# Tuning an antibody Fv against a YozE SAM-like protein

The target was a bacterial YozE SAM-like domain-containing protein.

Target sequence: MERDNLMHGARTALNTIPELREWAENYLKEKTRRENPAMSEEEFEQYWKYHKPEIIHSGAAEAVAAYRKRWQE

Starting Fv, with VH and VL each numbered sequentially: VH: EVQLVESGGGLVKPGGSLRLSCAASGFTFKYFSMHWVRQTPEKRLEWVATIAPFSDKTYFPDSVKGRFTISRDNAKNSLYLQMNSLRAEDTAVYYCARPYLDSNEHYIYAMAVWGQGTTVTVSS VL: DIVMTQTPLSLSVTPGQPASISCKSSQRLVDSDGDTQLNWYLQKPGQSPQLLIYYVSKRFSGVPDRFSGSGSGTDFTLKISRVEAEDVGVYYCMQRTDAPWTFGGGTKVEIK

Folding the sequences together gives this model.
Amino acid sequence: MERDNLMHGARTALNTIPELREWAENYLKEKTRRENPAMSEEEFEQYWKYHKPEIIHSGAAEAVAAYRKRWQE
Amino acid sequence: EVQLVESGGGLVKPGGSLRLSCAASGFTFKYFSMHWVRQTPEKRLEWVATIAPFSDKTYFPDSVKGRFTISRDNAKNSLYLQMNSLRAEDTAVYYCARPYLDSNEHYIYAMAVWGQGTTVTVSS
Amino acid sequence: DIVMTQTPLSLSVTPGQPASISCKSSQRLVDSDGDTQLNWYLQKPGQSPQLLIYYVSKRFSGVPDRFSGSGSGTDFTLKISRVEAEDVGVYYCMQRTDAPWTFGGGTKVEIK
Repeated sequence: MERDNLMHGARTALNTIPELREWAENYLKEKTRRENPAMSEEEFEQYWKYHKPEIIHSGAAEAVAAYRKRWQE
Repeated sequence: EVQLVESGGGLVKPGGSLRLSCAASGFTFKYFSMHWVRQTPEKRLEWVATIAPFSDKTYFPDSVKGRFTISRDNAKNSLYLQMNSLRAEDTAVYYCARPYLDSNEHYIYAMAVWGQGTTVTVSS
Repeated sequence: DIVMTQTPLSLSVTPGQPASISCKSSQRLVDSDGDTQLNWYLQKPGQSPQLLIYYVSKRFSGVPDRFSGSGSGTDFTLKISRVEAEDVGVYYCMQRTDAPWTFGGGTKVEIK
């Protein structure tokens, strides 16, 4: 329940704050690149392009948490 | 001929489990993202699950996340949906679907191939 | 979640006359690449949905040119220039610009 509220809050923030959205997309793209080291650059760009909406949806809370940590320091 | 055939639907009580299958033919299954979409008795369409090719990463809306699992067996050209902790609102016709691959081999997230559907009824 | 609102809920059309179906999203449907993944499906009685239009205005293979899609931002339209008996069924818009994928509630088209 509380994790669901954090996820909903994160997705809302990404949908309403353009600078946060851009940062989060780049954060999740770099994370996805690291998780798939065997993909060529061309394969990775196609993979990211095709799955970006789902990746952002599932990773929103992580991305917002990473953004907060960076700016708290 | 490109074909998707769902099976495994039935009547189940709330809290129960059911496993759906989708048999694919007529295309190179392992190259495609595969999806489950359901249609409620009110005729609303809802996305249920996606499995990516190669990496087999999976994605779900919150309504089924943690309860449903999507998987594939590329050797058998088969897609599966494991449904656990079923609720009355999961009652629907379940379709498997494949995206459109355009002439430049770009995937378009528009579902061009649908199966005939299999019916799941969750009722006391 | 992006809410997709279709109007009208049903539409009764004299054969040969035009029909127009509206689909409105609760948010702008433009991704970071400038693309709009807005699709239209037709579900004929007793059948699975079939793809008509993708990327707002592109007709899927085999779809007659009397079907056309248009729109941008939050407002999208499917037009049928001359309705035929085979066009009866329920029309759905669908967006995948953002997850989760969301569908409009459907517009039933029938011949009067």

All structures and effects described here were computed from predictions of the binding interface, and none was measured.

## CDR-H2 and the CDR3 loops

The first variant, VH p.Ala52Lys + VH p.Ser55Asn + VL p.Arg96Asn, was expected to reduce affinity sharply. In the starting design, VH Ala52 nestled against target Tyr47 and His51, and VH Ser55 hydrogen-bonded to that tyrosine. VL Arg96 lay against target Tyr50 and Pro53, bonded to the Tyr50 backbone and formed a salt bridge with target Glu54. The variant could not be placed reliably on the target. Crowding at VH position 52 and loss of the arginine's charge were both plausible causes.

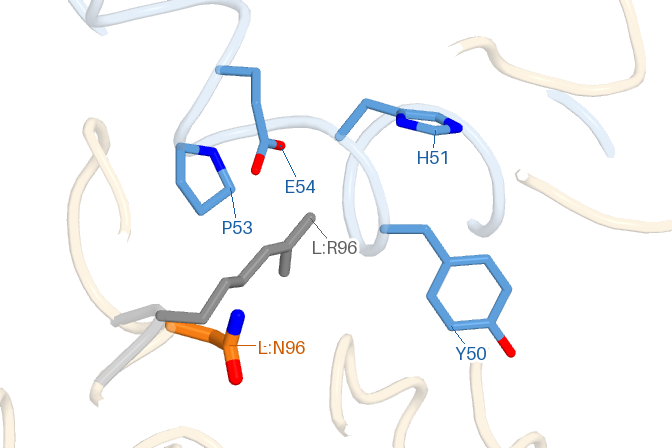
VL p.Arg96Asn overlaid on the earlier pose, with the old side chain gray, the new one orange, and target Tyr50, His51, Pro53 and Glu54 blue. Throughout, dashed lines are the polar contacts of just the one model drawn; only those that persist from model to model count as bonds in the text.

In CDR-H3, VH p.Tyr109Asp was predicted to reduce affinity. The original tyrosine had rested against target Tyr50 and hydrogen-bonded to its backbone. The aspartate's contacts were uncertain, but a short, charged side chain would probably cover an aromatic neighbor poorly.

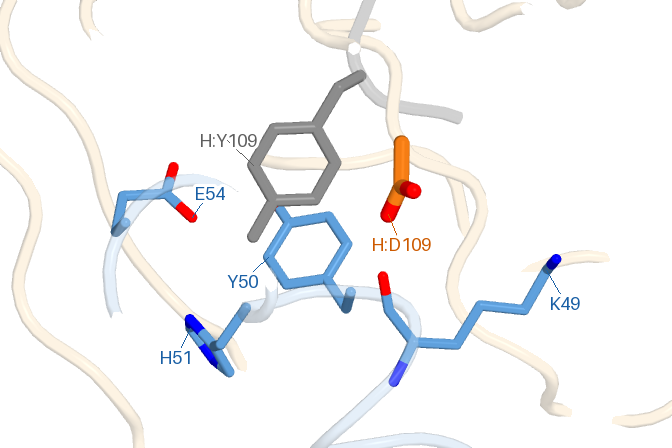
VH p.Tyr109Asp with target Lys49, Tyr50, His51 and Glu54.

VL p.Trp101Arg, in CDR-L3, brought a large drop in expected affinity. The tryptophan had donated a hydrogen bond to target Glu54. Although arginine can pair with glutamate, no dependable bound arrangement emerged, and the starting sequence remained the working design.

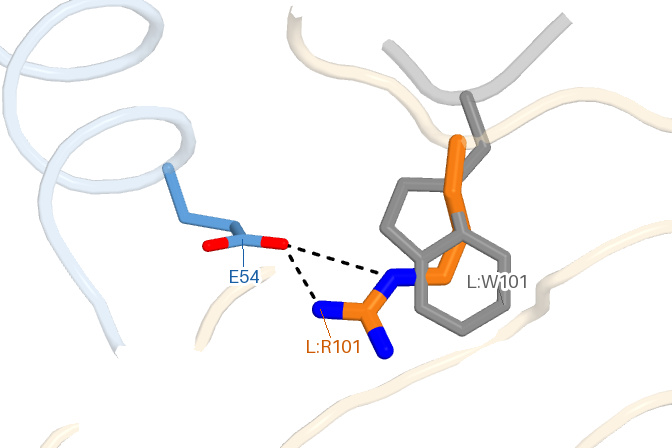
VL p.Trp101Arg beside target Glu54.

The combination VH p.Pro53Ser + VH p.Tyr107Leu + VL p.Ala99Ser was expected to enhance affinity, and it became the working design. VL Ser99 kept the alanine's fit against target Pro53, Glu54 and His57 while adding a hydrogen bond to Glu54. VH Leu107 leaned on target Tyr50 as the tyrosine had. VH Ser53 brushed target Tyr47 and His51, where proline had grazed only His51.

Elsewhere, VH Tyr59 gained packing against target His51, and VL Trp101 lost its hydrogen bond to target Glu54. A small hydroxyl group beside that carboxylate offered an attractive explanation for the gain, but none of these replacements was tried alone.

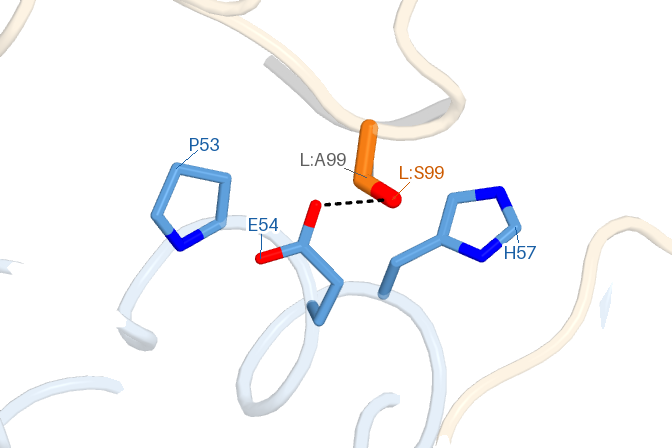
VL p.Ala99Ser with target Pro53, Glu54 and His57.

On this new background, VL p.Trp101Arg was again expected to reduce affinity greatly. The tryptophan now only skimmed target Glu54, whereas arginine formed a salt bridge with it. VH Phe54 also gained contact with target Met39, but VL Ser99 lost its hydrogen bond to target Glu54, and VH Tyr59 lost its packing on target His51. Arginine may have disturbed the groups already arranged around the glutamate, or the buried bulk of tryptophan may have supported the loop in both backgrounds.

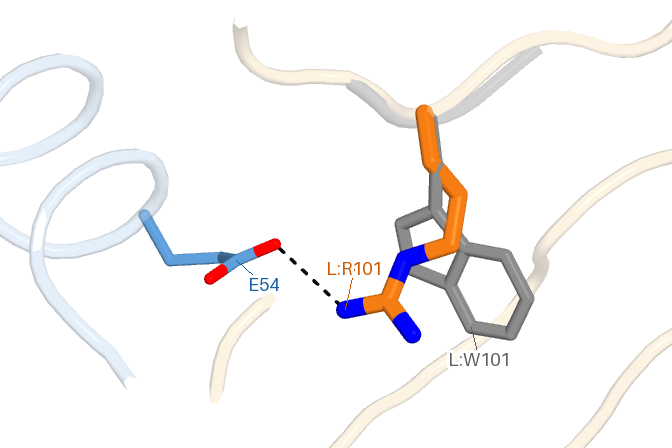
VL p.Trp101Arg and target Glu54.

## CDR-L1 and the other loops around the site

For VH p.Pro99Leu + VH p.Tyr109Lys + VL p.Asp33Tyr, predicted affinity fell steeply. VH Pro99 and Tyr109 had both pressed against target Tyr50, while VL Asp33 sat just within reach of target Lys49 and Lys52. The new contacts could not be assigned. The variant removed rings from around the target tyrosine and a negative charge from beside the lysines, and either change could have mattered.

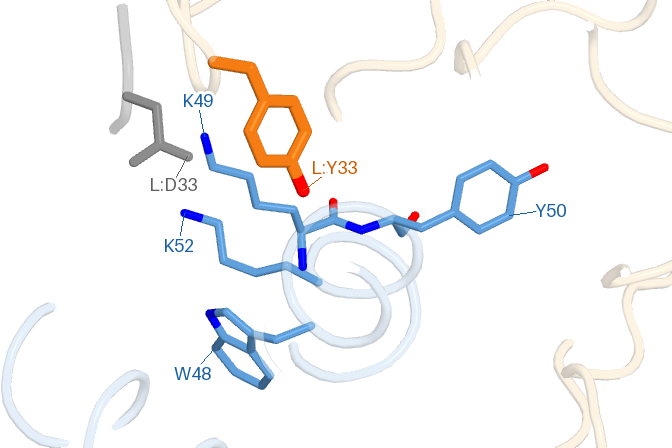
VL p.Asp33Tyr laid onto the earlier pose, with target Trp48, Lys49, Tyr50 and Lys52.

The single replacement VL p.Arg96Pro was expected to reduce affinity severely. Arginine had linked CDR-L3 to the target's Tyr50 backbone, Pro53 ring and Glu54 carboxylate. The model gave no trustworthy pose, but a proline side chain can supply neither the hydrogen bond nor the salt bridge, which probably accounted for much of the loss.

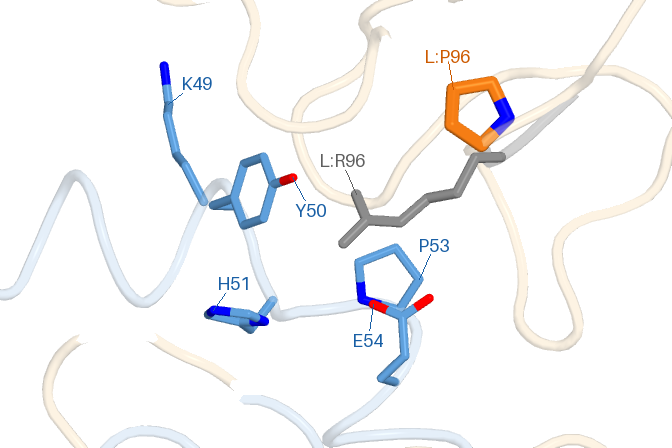
VL p.Arg96Pro on the earlier pose, with target Lys49, Tyr50, His51, Pro53 and Glu54.

Next came VH p.Ser55Thr + VL p.Asp33Glu + VL p.Asp98Gly, with a large predicted reduction in affinity. VH Ser55 had hydrogen-bonded to target Tyr47. The VL aspartates had made only glancing contact, Asp33 with target Lys49 and Lys52, and Asp98 with target Pro53. With the variant's placement unresolved, these modest contacts did not explain so large an effect. Threonine's branching or glycine's flexibility might have contributed.

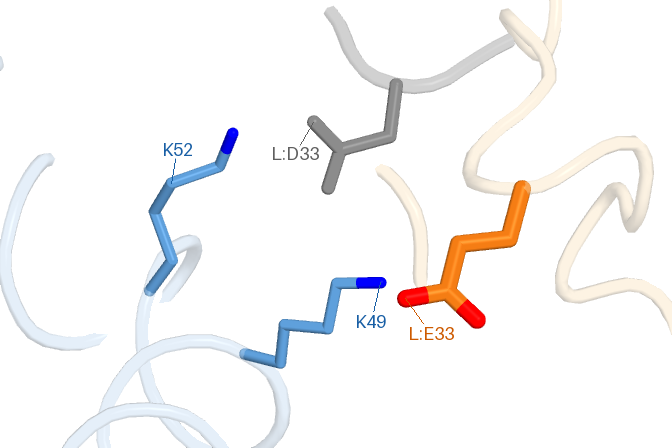
VL p.Asp33Glu superimposed on the earlier pose, near target Lys49 and Lys52.

## The edges of CDR-H3 and CDR-L1

VH p.Glu105Gly was expected to enhance affinity and was carried forward. Neither residue at this CDR-H3 position held a steady contact with the target. Some packing was even lost elsewhere, between VH Tyr59 and target His51 and between VL Pro100 and target His57. The contacts therefore did not explain the gain, although removing a negative charge or freeing the loop's backbone might have helped.

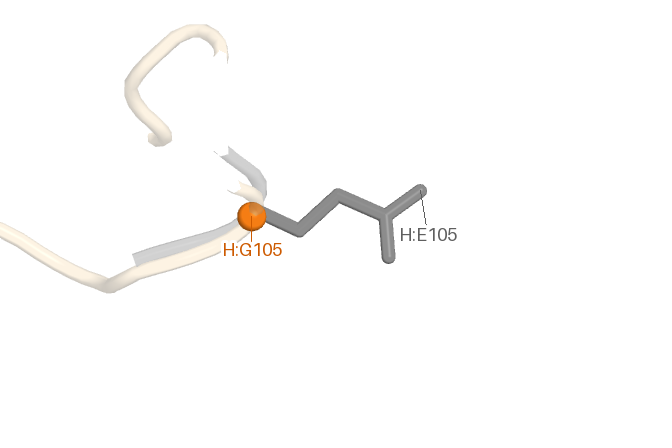
VH p.Glu105Gly, with no target residue close enough to draw.

With VL p.Ser32Thr, expected affinity was essentially unchanged. Serine had hydrogen-bonded to target Glu25 and Lys52, while threonine kept only the bond to Lys52. Retaining a hydroxyl in this part of CDR-L1 seemed sufficient, and the working design kept its serine.

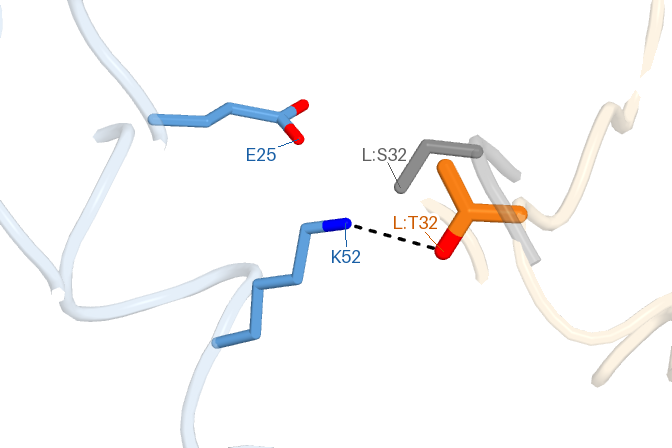
VL p.Ser32Thr with target Glu25 and Lys52.

## CDR-L3 and target Glu54

VL p.Ser99Lys was predicted to reduce affinity by a wide margin. Serine had fitted against target Pro53, Glu54 and His57, hydrogen-bonding to Glu54 and, through its own backbone, to His57. Lysine yielded no reliable complex. Since both alanine and serine had been accommodated, the likeliest reading was that this spot had too little room for a long side chain, even one of complementary charge.

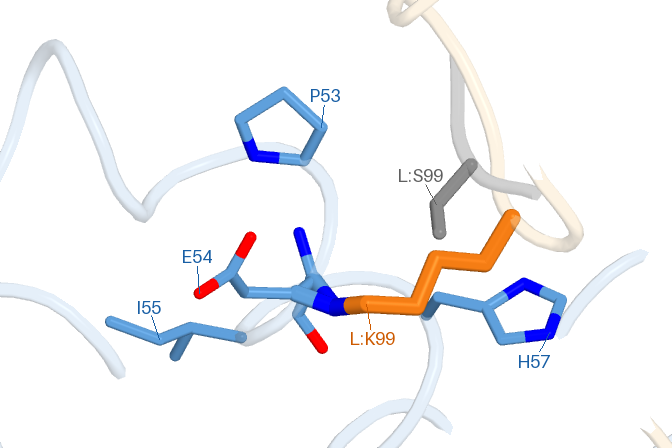
VL p.Ser99Lys among target Pro53, Glu54, Ile55 and His57.

Tried by itself, VL p.Arg96Asn was expected to reduce affinity greatly, so this replacement could do heavy damage without its partners from the first variant. Its pose remained uncertain. Asparagine can donate hydrogen bonds, but it is neutral and probably too short to span the target's Tyr50 backbone and Glu54 as arginine had. Together with the proline result, this suggested a need for arginine's reach and charge.

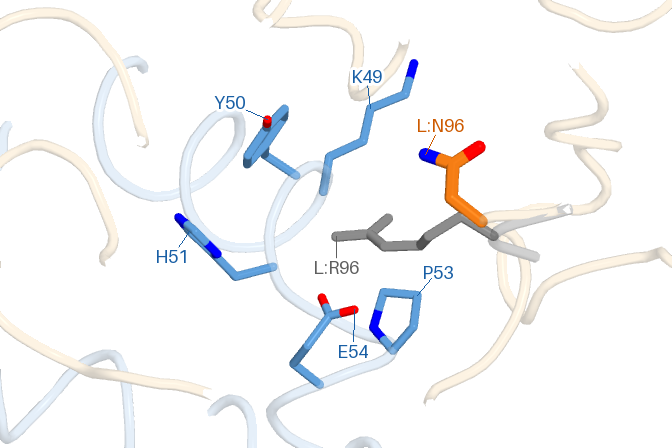
VL p.Arg96Asn placed on the earlier pose, with target Lys49, Tyr50, His51, Pro53 and Glu54.

## The rim of the interface

Predicted affinity was next assessed for VH p.Leu101Lys, which enhanced it and joined the working design. Neither leucine nor lysine made a lasting target contact from this CDR-H3 position, leaving the gain without a direct structural explanation. Like VH p.Glu105Gly, the replacement shifted the loop's charge in the positive direction, so longer-range electrostatics was one possibility.

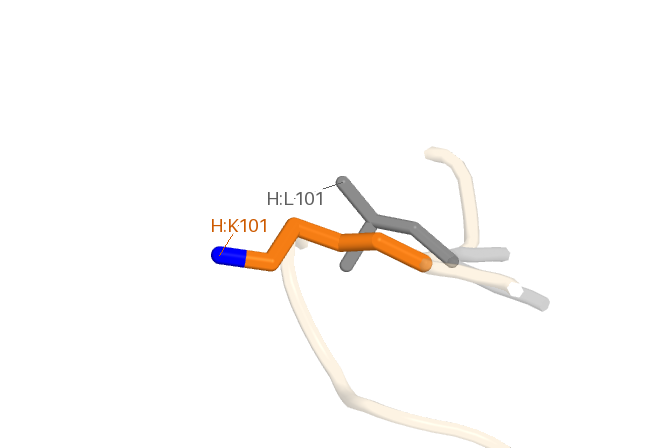
VH p.Leu101Lys, with no target residue near enough to show.

In CDR-L1, VL p.Gln37Trp left predicted affinity about where it was. Glutamine had no steady partner on the target, whereas tryptophan lay against target Lys49. Aromatic rings can pack well along a lysine's hydrocarbon stem, but this extra contact brought no evident benefit, and the replacement was not kept.

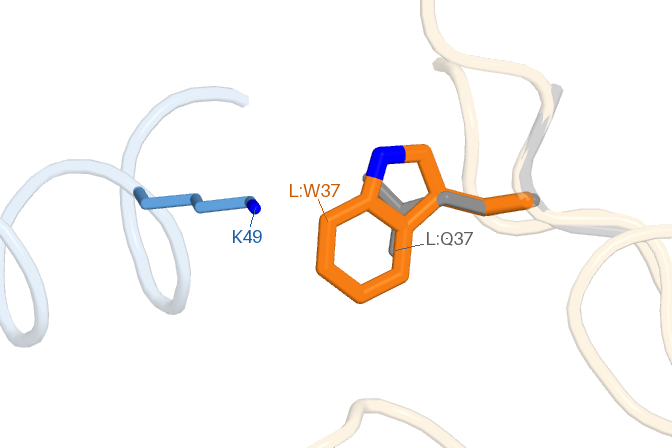
VL p.Gln37Trp next to target Lys49.

## CDR-H2 and the loops around target Tyr50

The variant VH p.Thr50Phe + VH p.Phe54Ser + VH p.Leu107Phe was expected to reduce affinity substantially. VH Thr50 had lightly touched target His51, VH Phe54 had packed against target Met39, and VH Leu107 against target Tyr50. No convincing pose was found. Added bulk at VH position 50 or lost hydrophobic contact at VH position 54 seemed plausible causes. VH position 107 had already accommodated an aromatic ring, though its contribution could not be separated.

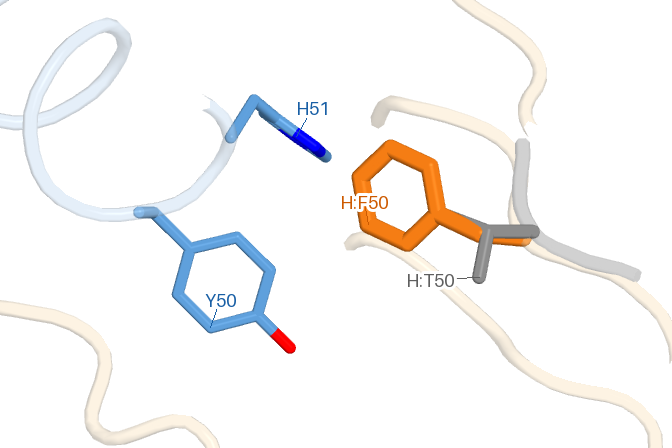
VH p.Thr50Phe overlaid on the earlier pose, with target Tyr50 and His51.

With VH p.Ser55Val + VH p.Pro99Leu + VL p.Ser32His, expected affinity was far lower, and the working design stayed as it was. VH Ser55 had both packed against and hydrogen-bonded to target Tyr47, VH Pro99 had met target Tyr50, and VL Ser32 had bonded to target Glu25 and Lys52. The new arrangement was unclear. Each replacement enlarged a compact residue, and both serine hydroxyls disappeared, so crowding and lost hydrogen bonds may have acted together.

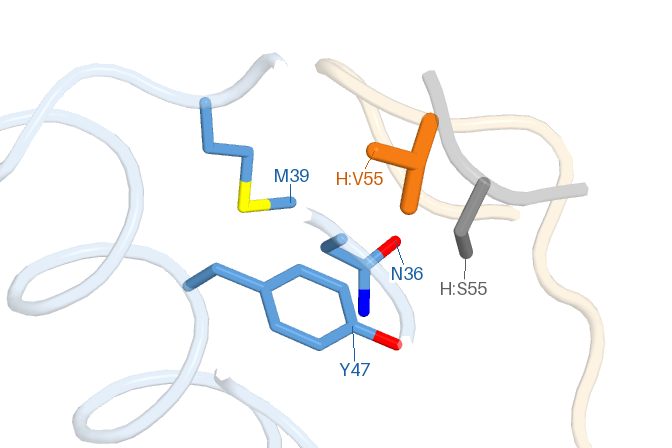
VH p.Ser55Val with target Asn36, Met39 and Tyr47.

## The whole interface

The best design carried VH p.Pro53Ser + VH p.Leu101Lys + VH p.Glu105Gly + VH p.Tyr107Leu + VL p.Ala99Ser. Together, these were expected to enhance affinity greatly over the start, and the interface was predicted with confidence.

Final Fv: VH: EVQLVESGGGLVKPGGSLRLSCAASGFTFKYFSMHWVRQTPEKRLEWVATIASFSDKTYFPDSVKGRFTISRDNAKNSLYLQMNSLRAEDTAVYYCARPYKDSNGHLIYAMAVWGQGTTVTVSS VL: DIVMTQTPLSLSVTPGQPASISCKSSQRLVDSDGDTQLNWYLQKPGQSPQLLIYYVSKRFSGVPDRFSGSGSGTDFTLKISRVEAEDVGVYYCMQRTDSPWTFGGGTKVEIK

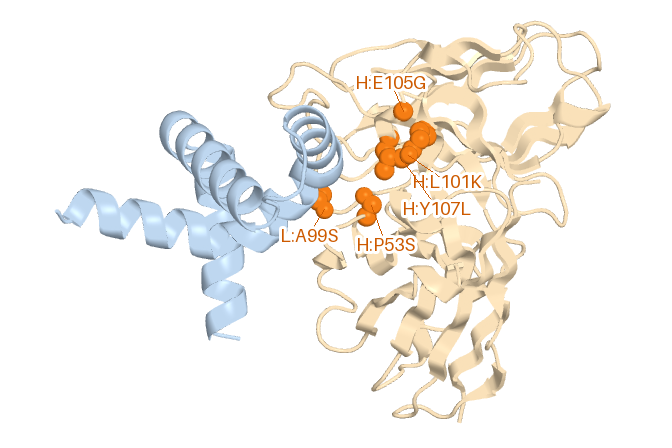
The final complex, with the target pale blue, the binder pale orange and the side chains that differ from the start as orange spheres.

The predictions favored a binder that enclosed target Tyr50 and offered well-placed polar partners to target Glu54. VH Ser33, His35, Pro99, Leu107 and Tyr109 surrounded the tyrosine, with an aromatic ring preferred to aspartate at VH position 109. A long, positive arginine at VL position 96 tied this patch to the glutamate. Nearby, the models favored a small residue at VL position 99, where serine added a hydrogen bond, and tryptophan over arginine at VL position 101.

Around that center, the favored design kept small VH Ala52 and Ser55 against target Tyr47, hydrophobic VH Phe54 against target Met39, and aromatic VH Trp47 and Tyr59 beside target Glu54. A hydroxyl at VL position 32 met target Lys52, while acidic VL Asp33, VL Asp35 and VH Asp62 paired with target Lys52, Lys49 and Arg11, respectively. Away from direct contact, CDR-H3 fared better with lysine at position 101 and glycine at position 105.

The predictions argued against shortening VL Arg96, removing the ring of VH Tyr109, or placing more long, positive side chains beside target Glu54. Enlarging the small CDR-H2 residues also looked unfavorable, although that evidence came only from combined replacements.